Mutations in a minibinder against a Streptomyces SUKH-3 domain-containing protein

The target is a SUKH-3 domain-containing protein from Streptomyces.

Target sequence: MENLTEEIERALSAAGWRPGRRVSTSEWQNRLEASGEVTMHDAARRFLAEFGGLSFPLAGTGISMARQPFDLDPLLCLGEEERFAEWSDESGESIFPVGEFDEGRGGFLGIDEKGMLYQVVDTLSRFAEERAGLECLILGIAPEPLLD

Starting binder: RDRDRDRDRDRRRRGRGRSREEARRDRIELIKYYLYETIDLIEKHKLELNDFQKEILEALKEFYKNPDKASSKEVDQYQYAAQFLHAMVEDLA

In silico complex, binder last:
Amino acid sequence: MENLTEEIERALSAAGWRPGRRVSTSEWQNRLEASGEVTMHDAARRFLAEFGGLSFPLAGTGISMARQPFDLDPLLCLGEEERFAEWSDESGESIFPVGEFDEGRGGFLGIDEKGMLYQVVDTLSRFAEERAGLECLILGIAPEPLLD
Amino acid sequence: RDRDRDRDRDRRRRGRGRSREEARRDRIELIKYYLYETIDLIEKHKLELNDFQKEILEALKEFYKNPDKASSKEVDQYQYAAQFLHAMVEDLA
Repeated sequence: MENLTEEIERALSAAGWRPGRRVSTSEWQNRLEASGEVTMHDAARRFLAEFGGLSFPLAGTGISMARQPFDLDPLLCLGEEERFAEWSDESGESIFPVGEFDEGRGGFLGIDEKGMLYQVVDTLSRFAEERAGLECLILGIAPEPLLD
Repeated sequence: RDRDRDRDRDRRRRGRGRSREEARRDRIELIKYYLYETIDLIEKHKLELNDFQKEILEALKEFYKNPDKASSKEVDQYQYAAQFLHAMVEDLA
């Protein structure tokens, strides 16, 4: 069995992440907030400053689901802001769009003010908070369905 | 092709508030696709599945008989299962 920490570090490094990574989040904020439907909260800003812009072209067998490609690019969620707002209203959490799962086949990715990562589609499912949620995506750990 | 990608982007934007039923139907079709691909691989390569894989396959076949019975949460679980089985079967093939 492969060391899970090594697999995560390999995927992050291959995508271009390194400790201390910080990128600008202002353009993402401006463009997504232009809709008036979503607001980039502090947890979204921190997550995107560290991980935004990275692409993970993963494949193969995961732990409890297939490892699937995902992109941490909020601009892939342009046009979907109302859906994020609807789920935010229904869940009671402010969910900001942060990317796309399985090239759109798995829907979109969102993050709430506590740093919890979600799959956003015709259901709302949750992974885990910030880095741990990213690790679920990398390792192929299925999210928990919450609302439908 | 650029036109096809532009059409897909426009469709998503024009589909503002795309109904949950439409999204559910698309996921059901994706499950069917993975099930067909998985069965084809098994038959083509004469694969022998372990008990866990057989259990998933049988659950997917039962789902396929009447997908409208499944809740949206169940559809999520079937989609993950279909993709997971497909990945495992690809590794065997």

All structures and effects described here come from computation, and none is measured by experiment.

The first design combines R18I and Y34F. In the parent, meaning the best design so far, binder Arg18 makes a backbone hydrogen bond with target Arg83, while binder Tyr34 grazes target Asp102 and Arg105. Carrying both mutations, the binder is predicted to attach much less firmly. No reliable complex emerges, and neither mutation can be singled out.

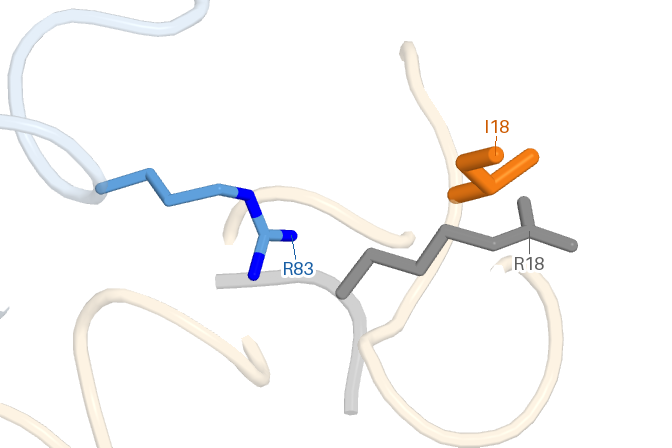
R18I beside target Arg83, with the old side chain gray, the new one orange and target residues blue. These views use one predicted model apiece and draw its polar contacts as dashes; only those that persist from model to model count as bonds in the text.

K73E alters a helix 4 lysine that rests against target Pro145 through Asp148 and hydrogen-bonds to the Leu146 backbone. The predicted outcome is a large loss relative to the parent. The binder's placement becomes uncertain, plausibly because glutamate faces the like charge of target Asp148.

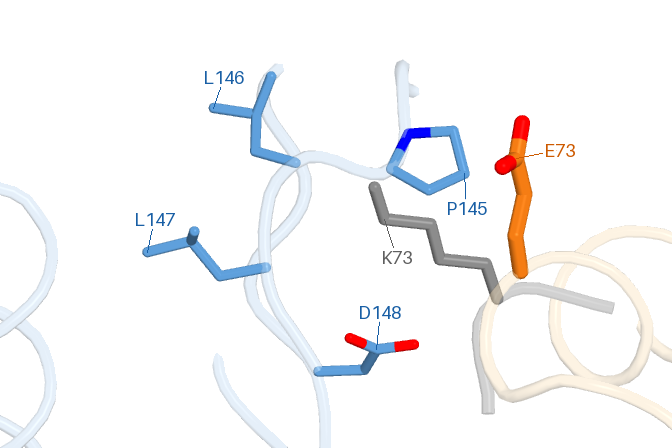
K73E with target Pro145, Leu146, Leu147 and Asp148.

Y80L replaces a helix 4 tyrosine that contacts target Met65 and Pro143 and hydrogen-bonds to Gln119. It appears strongly detrimental to modelled binding. No dependable pose remains to show why, although leucine's shape may fit this site poorly.

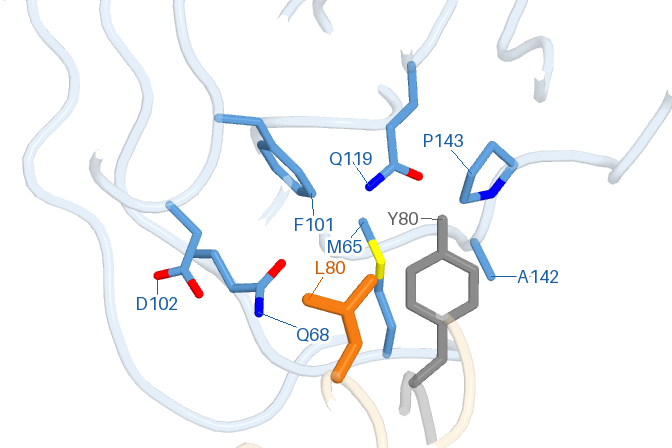
Y80L near target Met65, Gln119 and Pro143.

S72N changes a helix 4 serine that brushes target Asp122, Thr123 and Asp148. The mutation leaves predicted affinity essentially unaltered and is not kept. Binder Asn72 packs against target Asp148 while binder Lys73 stops doing so, an exchange that may cancel out.

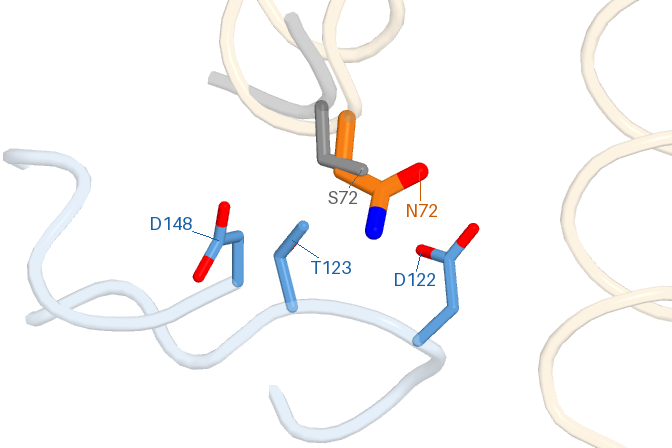
S72N with target Asp122, Thr123 and Asp148.

Next is A87T, at a helix 4 alanine in slight contact with target Gly60, Thr61 and Ala66. It severely hurts predicted binding. The complex is no longer well defined, perhaps because branched threonine crowds this target loop.

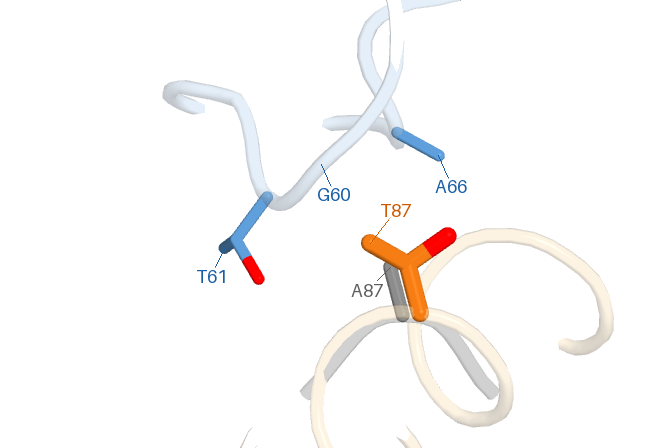
A87T beside target Gly60, Thr61 and Ala66.

G17R adds a side chain to a binder loop that only skims target Arg83. Computed affinity stands about level with that of the parent, which is retained. Binder Arg17 forms a salt bridge with target Glu82 but lies near Arg83, so repulsion may offset the attraction.

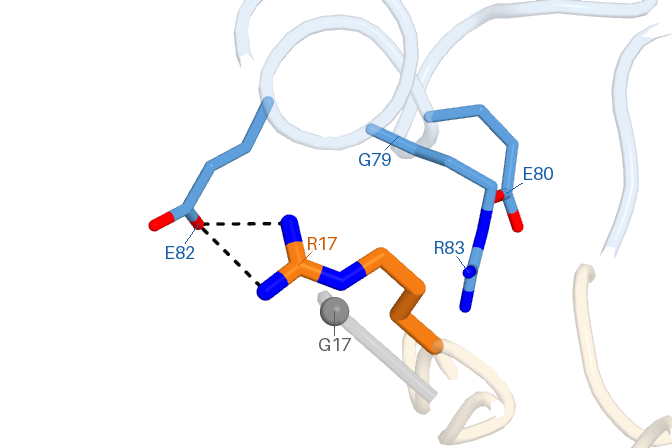
G17R near target Glu82 and Arg83.

F84H replaces a helix 4 phenylalanine lying against target Thr61, Ser64 and Met65. With histidine, the binder is expected to attach far less firmly. It finds no consistent position, suggesting that a smaller, more polar ring suits this loop poorly.

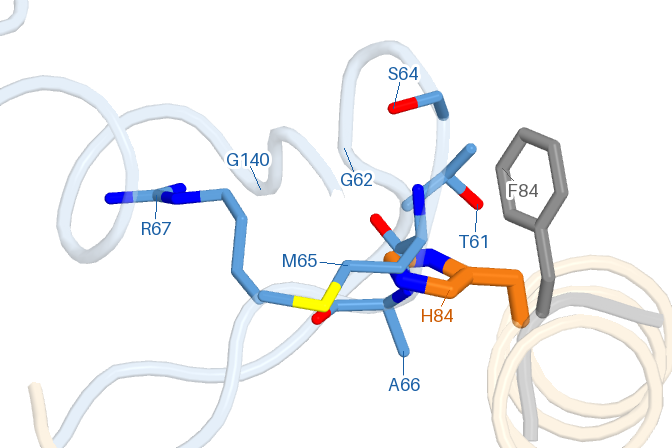
F84H with target Thr61, Ser64 and Met65.

D10R and G17P come together. Binder Asp10, in helix 1, has no lasting target contact, and Gly17 lightly touches target Arg83. The predicted outcome is a gain, and this design becomes the parent. Binder Arg10 forms salt bridges with target Asp71 and Glu100, and binder Pro17 meets target Gly79. Binder Arg3 also reaches target Pro57 and Asp71, and binder Arg7 hydrogen-bonds to target Ser55. Charge matching and a stiffer loop could each contribute, but their effects are not separated.

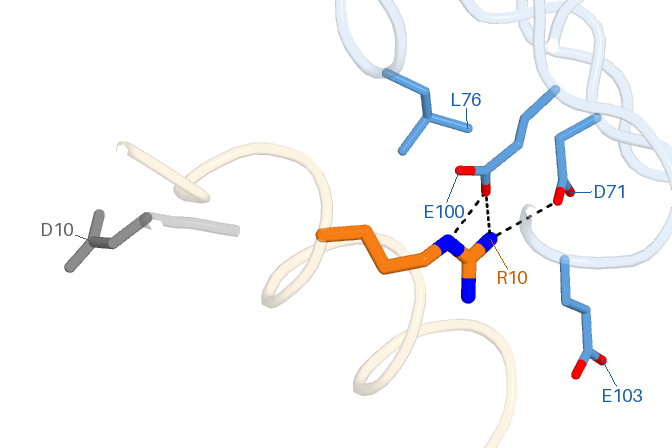
D10R with target Asp71, Leu76, Glu100 and Glu103.

R10D removes the arginine paired with target Asp71 and Glu100, while A23D replaces a helix 2 alanine against target Asp122. Together they appear highly detrimental in the prediction, which yields no reliable complex. Both put negative charge beside acidic target residues. Since the starting binder docks with Asp10, Asp23 is the likelier culprit, though it is not tested alone.

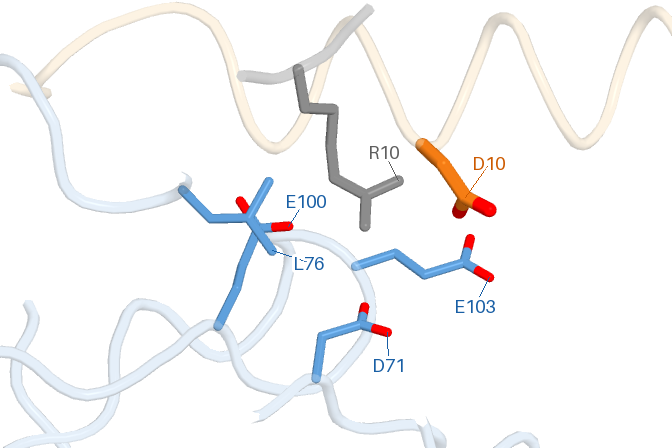
R10D near target Asp71 and Glu100.

A23L enlarges the same binder alanine beside target Asp122. It greatly increases predicted affinity and is carried forward. Binder Leu23 contacts target Val121 as well as Asp122, and binder Ser72 gains a hydrogen bond to that aspartate. Leucine probably fills space that alanine leaves open, burying nonpolar surface without adding charge.

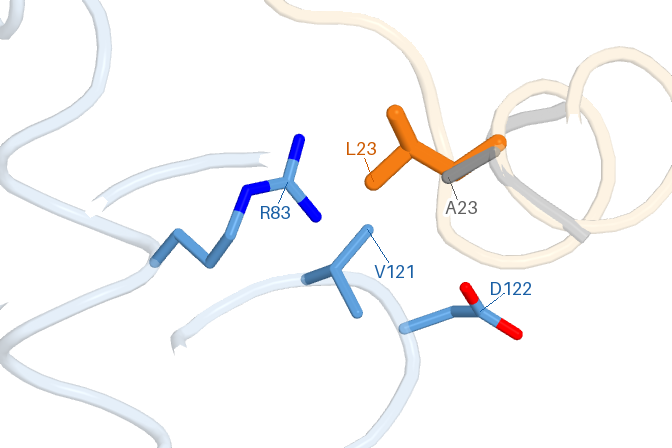
A23L with target Arg83, Val121 and Asp122.

Y80I returns to the binder tyrosine that touches target Met65, Pro143 and Gln119. It helps predicted binding and joins the parent. Binder Ile80 keeps only the Met65 contact, while binder Arg7 gains a salt bridge with target Asp73. The ring and its hydrogen bond thus seem dispensable here. The contacts do not explain the contrast with leucine, which may reflect side-chain branching or the intervening mutations.

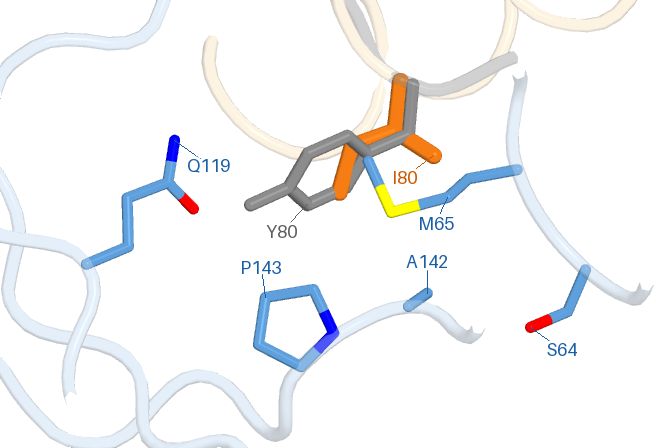
Y80I near target Met65, Gln119 and Pro143.

L23A and R27N alter helix 2. Binder Leu23 sits against target Val121 and Asp122, while binder Arg27 contacts target Val121, forms a salt bridge with Asp122 and hydrogen-bonds to Thr123. Predicted affinity falls far below that of the parent. No credible pose results. Earlier designs dock with Ala23, so losing Arg27 probably adds to the cost of giving up leucine.

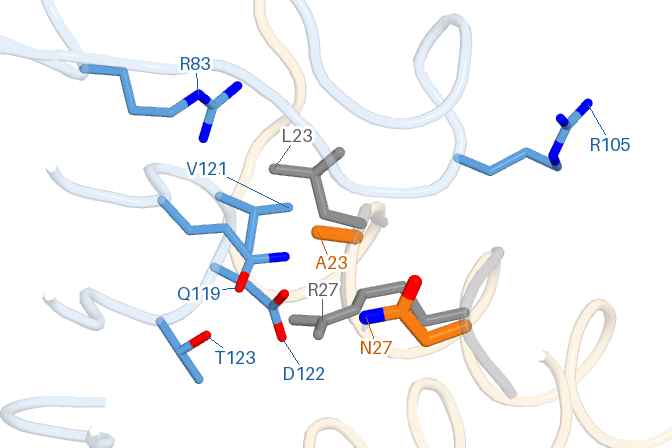
L23A and R27N with target Val121, Asp122 and Thr123.

Q83A and M88Q lie in helix 4, where binder Gln83 hydrogen-bonds to target Gln68 and Asp102, and binder Met88 grazes target Thr61. Carrying both, the binder is predicted to attach less firmly. Binder Ala83 only brushes target Ala66 and Gln68, binder Gln88 makes a backbone hydrogen bond with target Thr61, and binder Arg14 no longer packs against target Phe108. The lost Gln83 bonds may outweigh the new one, though the mutations are not separated.

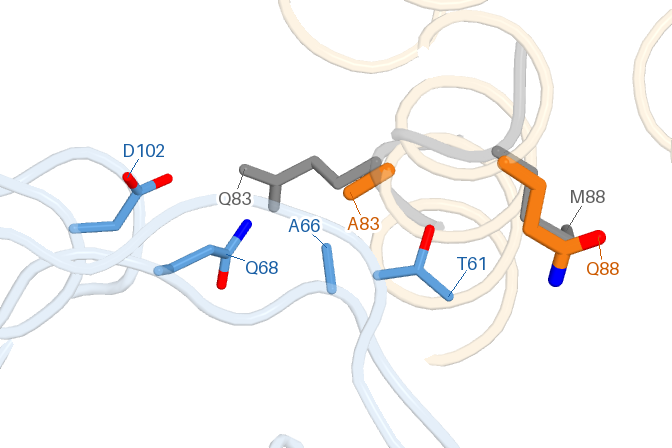
Q83A and M88Q with target Thr61, Ala66, Gln68 and Asp102.

R14G is paired with R27M. Binder Arg14, in a loop, hydrogen-bonds to the target Leu76 backbone, pairs with Glu100 and rests on Phe108. Binder Arg27 engages target Val121 through Thr123. The computed outcome is a large loss. The binder cannot be placed with confidence, plausibly because neither replacement can form a salt bridge.

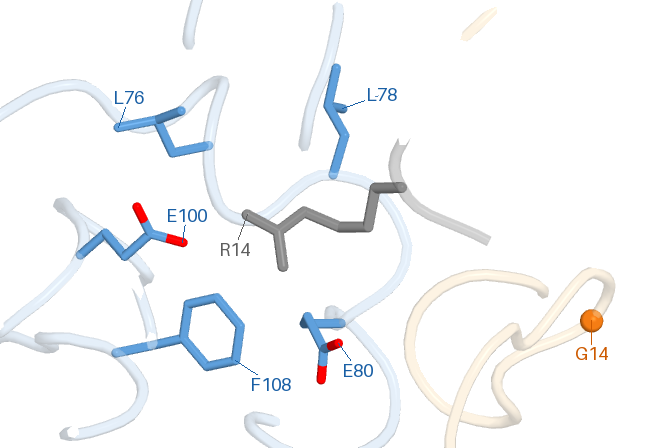
R14G near target Leu76, Glu100 and Phe108.

R27A and F84Y change the binder arginine paired with target Asp122 and the phenylalanine against target Thr61, Ile63, Ser64 and Met65. The combination appears very detrimental to predicted binding. No clear binding mode remains. The missing salt bridge, a poorly accommodated hydroxyl, or both could be responsible.

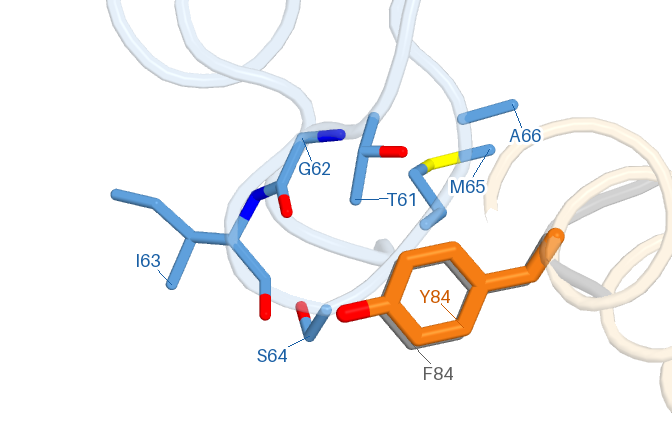
F84Y with target Thr61, Ile63, Ser64 and Met65.

R24I replaces a helix 2 arginine in marginal contact with target Asp122. It does not appreciably alter predicted affinity and is not adopted. Binder Ile24 and Arg27 now pack against target Asp122, but Arg27 leaves target Val121, and binder Lys73 loses a backbone hydrogen bond with target Asp148. These shifts may balance.

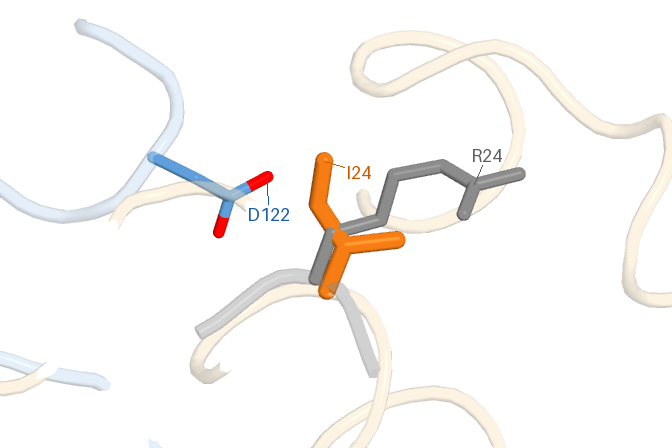
R24I beside target Asp122.

R14L and L23E replace the binder arginine at target Leu76, Glu100 and Phe108 and the leucine at target Val121 and Asp122. The pair badly hurts predicted binding. The pose is unresolved, consistent with a lost salt bridge at position 14, repulsion between binder Glu23 and target Asp122, or both.

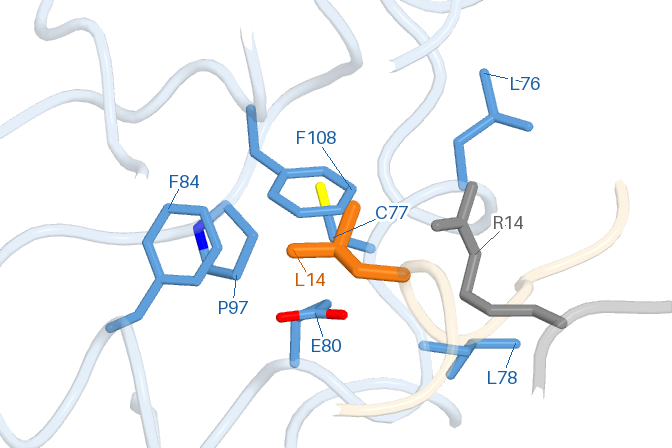
R14L near target Leu76 and Phe108.

The best design overall carries D10R, G17P, A23L and Y80I. It is predicted to bind far better than the starting binder, with a confidently modelled interface.

Final binder: RDRDRDRDRRRRRRGRPRSREELRRDRIELIKYYLYETIDLIEKHKLELNDFQKEILEALKEFYKNPDKASSKEVDQYQIAAQFLHAMVEDLA

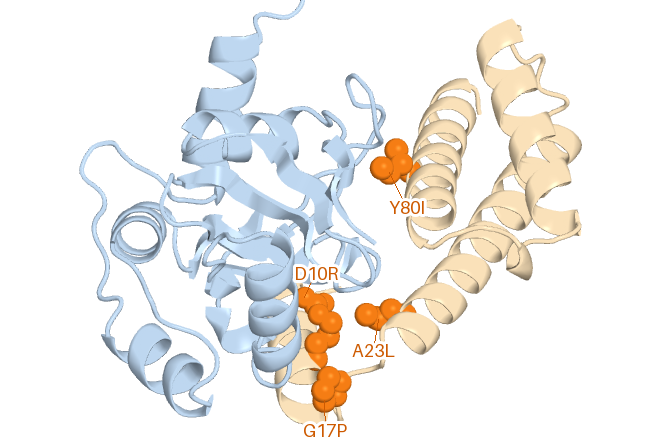
The final complex, with the target pale blue, the binder pale orange and side chains that differ from the start as orange spheres.

The predictions favor positive charge facing this target's acidic patches. Binder Arg7, Arg10, Arg11 and Arg14 cover target Asp71, Asp73 and Glu100. Binder Arg20 pairs with target Glu86 and Glu90, binder Arg27 with target Asp122, and binder Lys73 meets the target's C-terminus. The evidence for the individual arginines rests on contacts and paired mutations.

They also favor nonpolar side chains of particular shapes. Leucine at binder position 23, against target Val121, gives the largest predicted gain. Binder Ile80 and Phe84 suit the surface around target Met65, and position 87 appears to need a small residue beside target Thr61. Glutamine at binder position 83 supplies hydrogen bonds to target Gln68 and Asp102.

The predictions disfavor Glu73, Leu80, His84 and Thr87 in the binder, each tested alone. Paired mutations also argue against acidic residues at binder position 23 and against replacing Arg14 or Arg27. Added contacts at binder positions 17, 24 and 72 bring no predicted benefit on their own.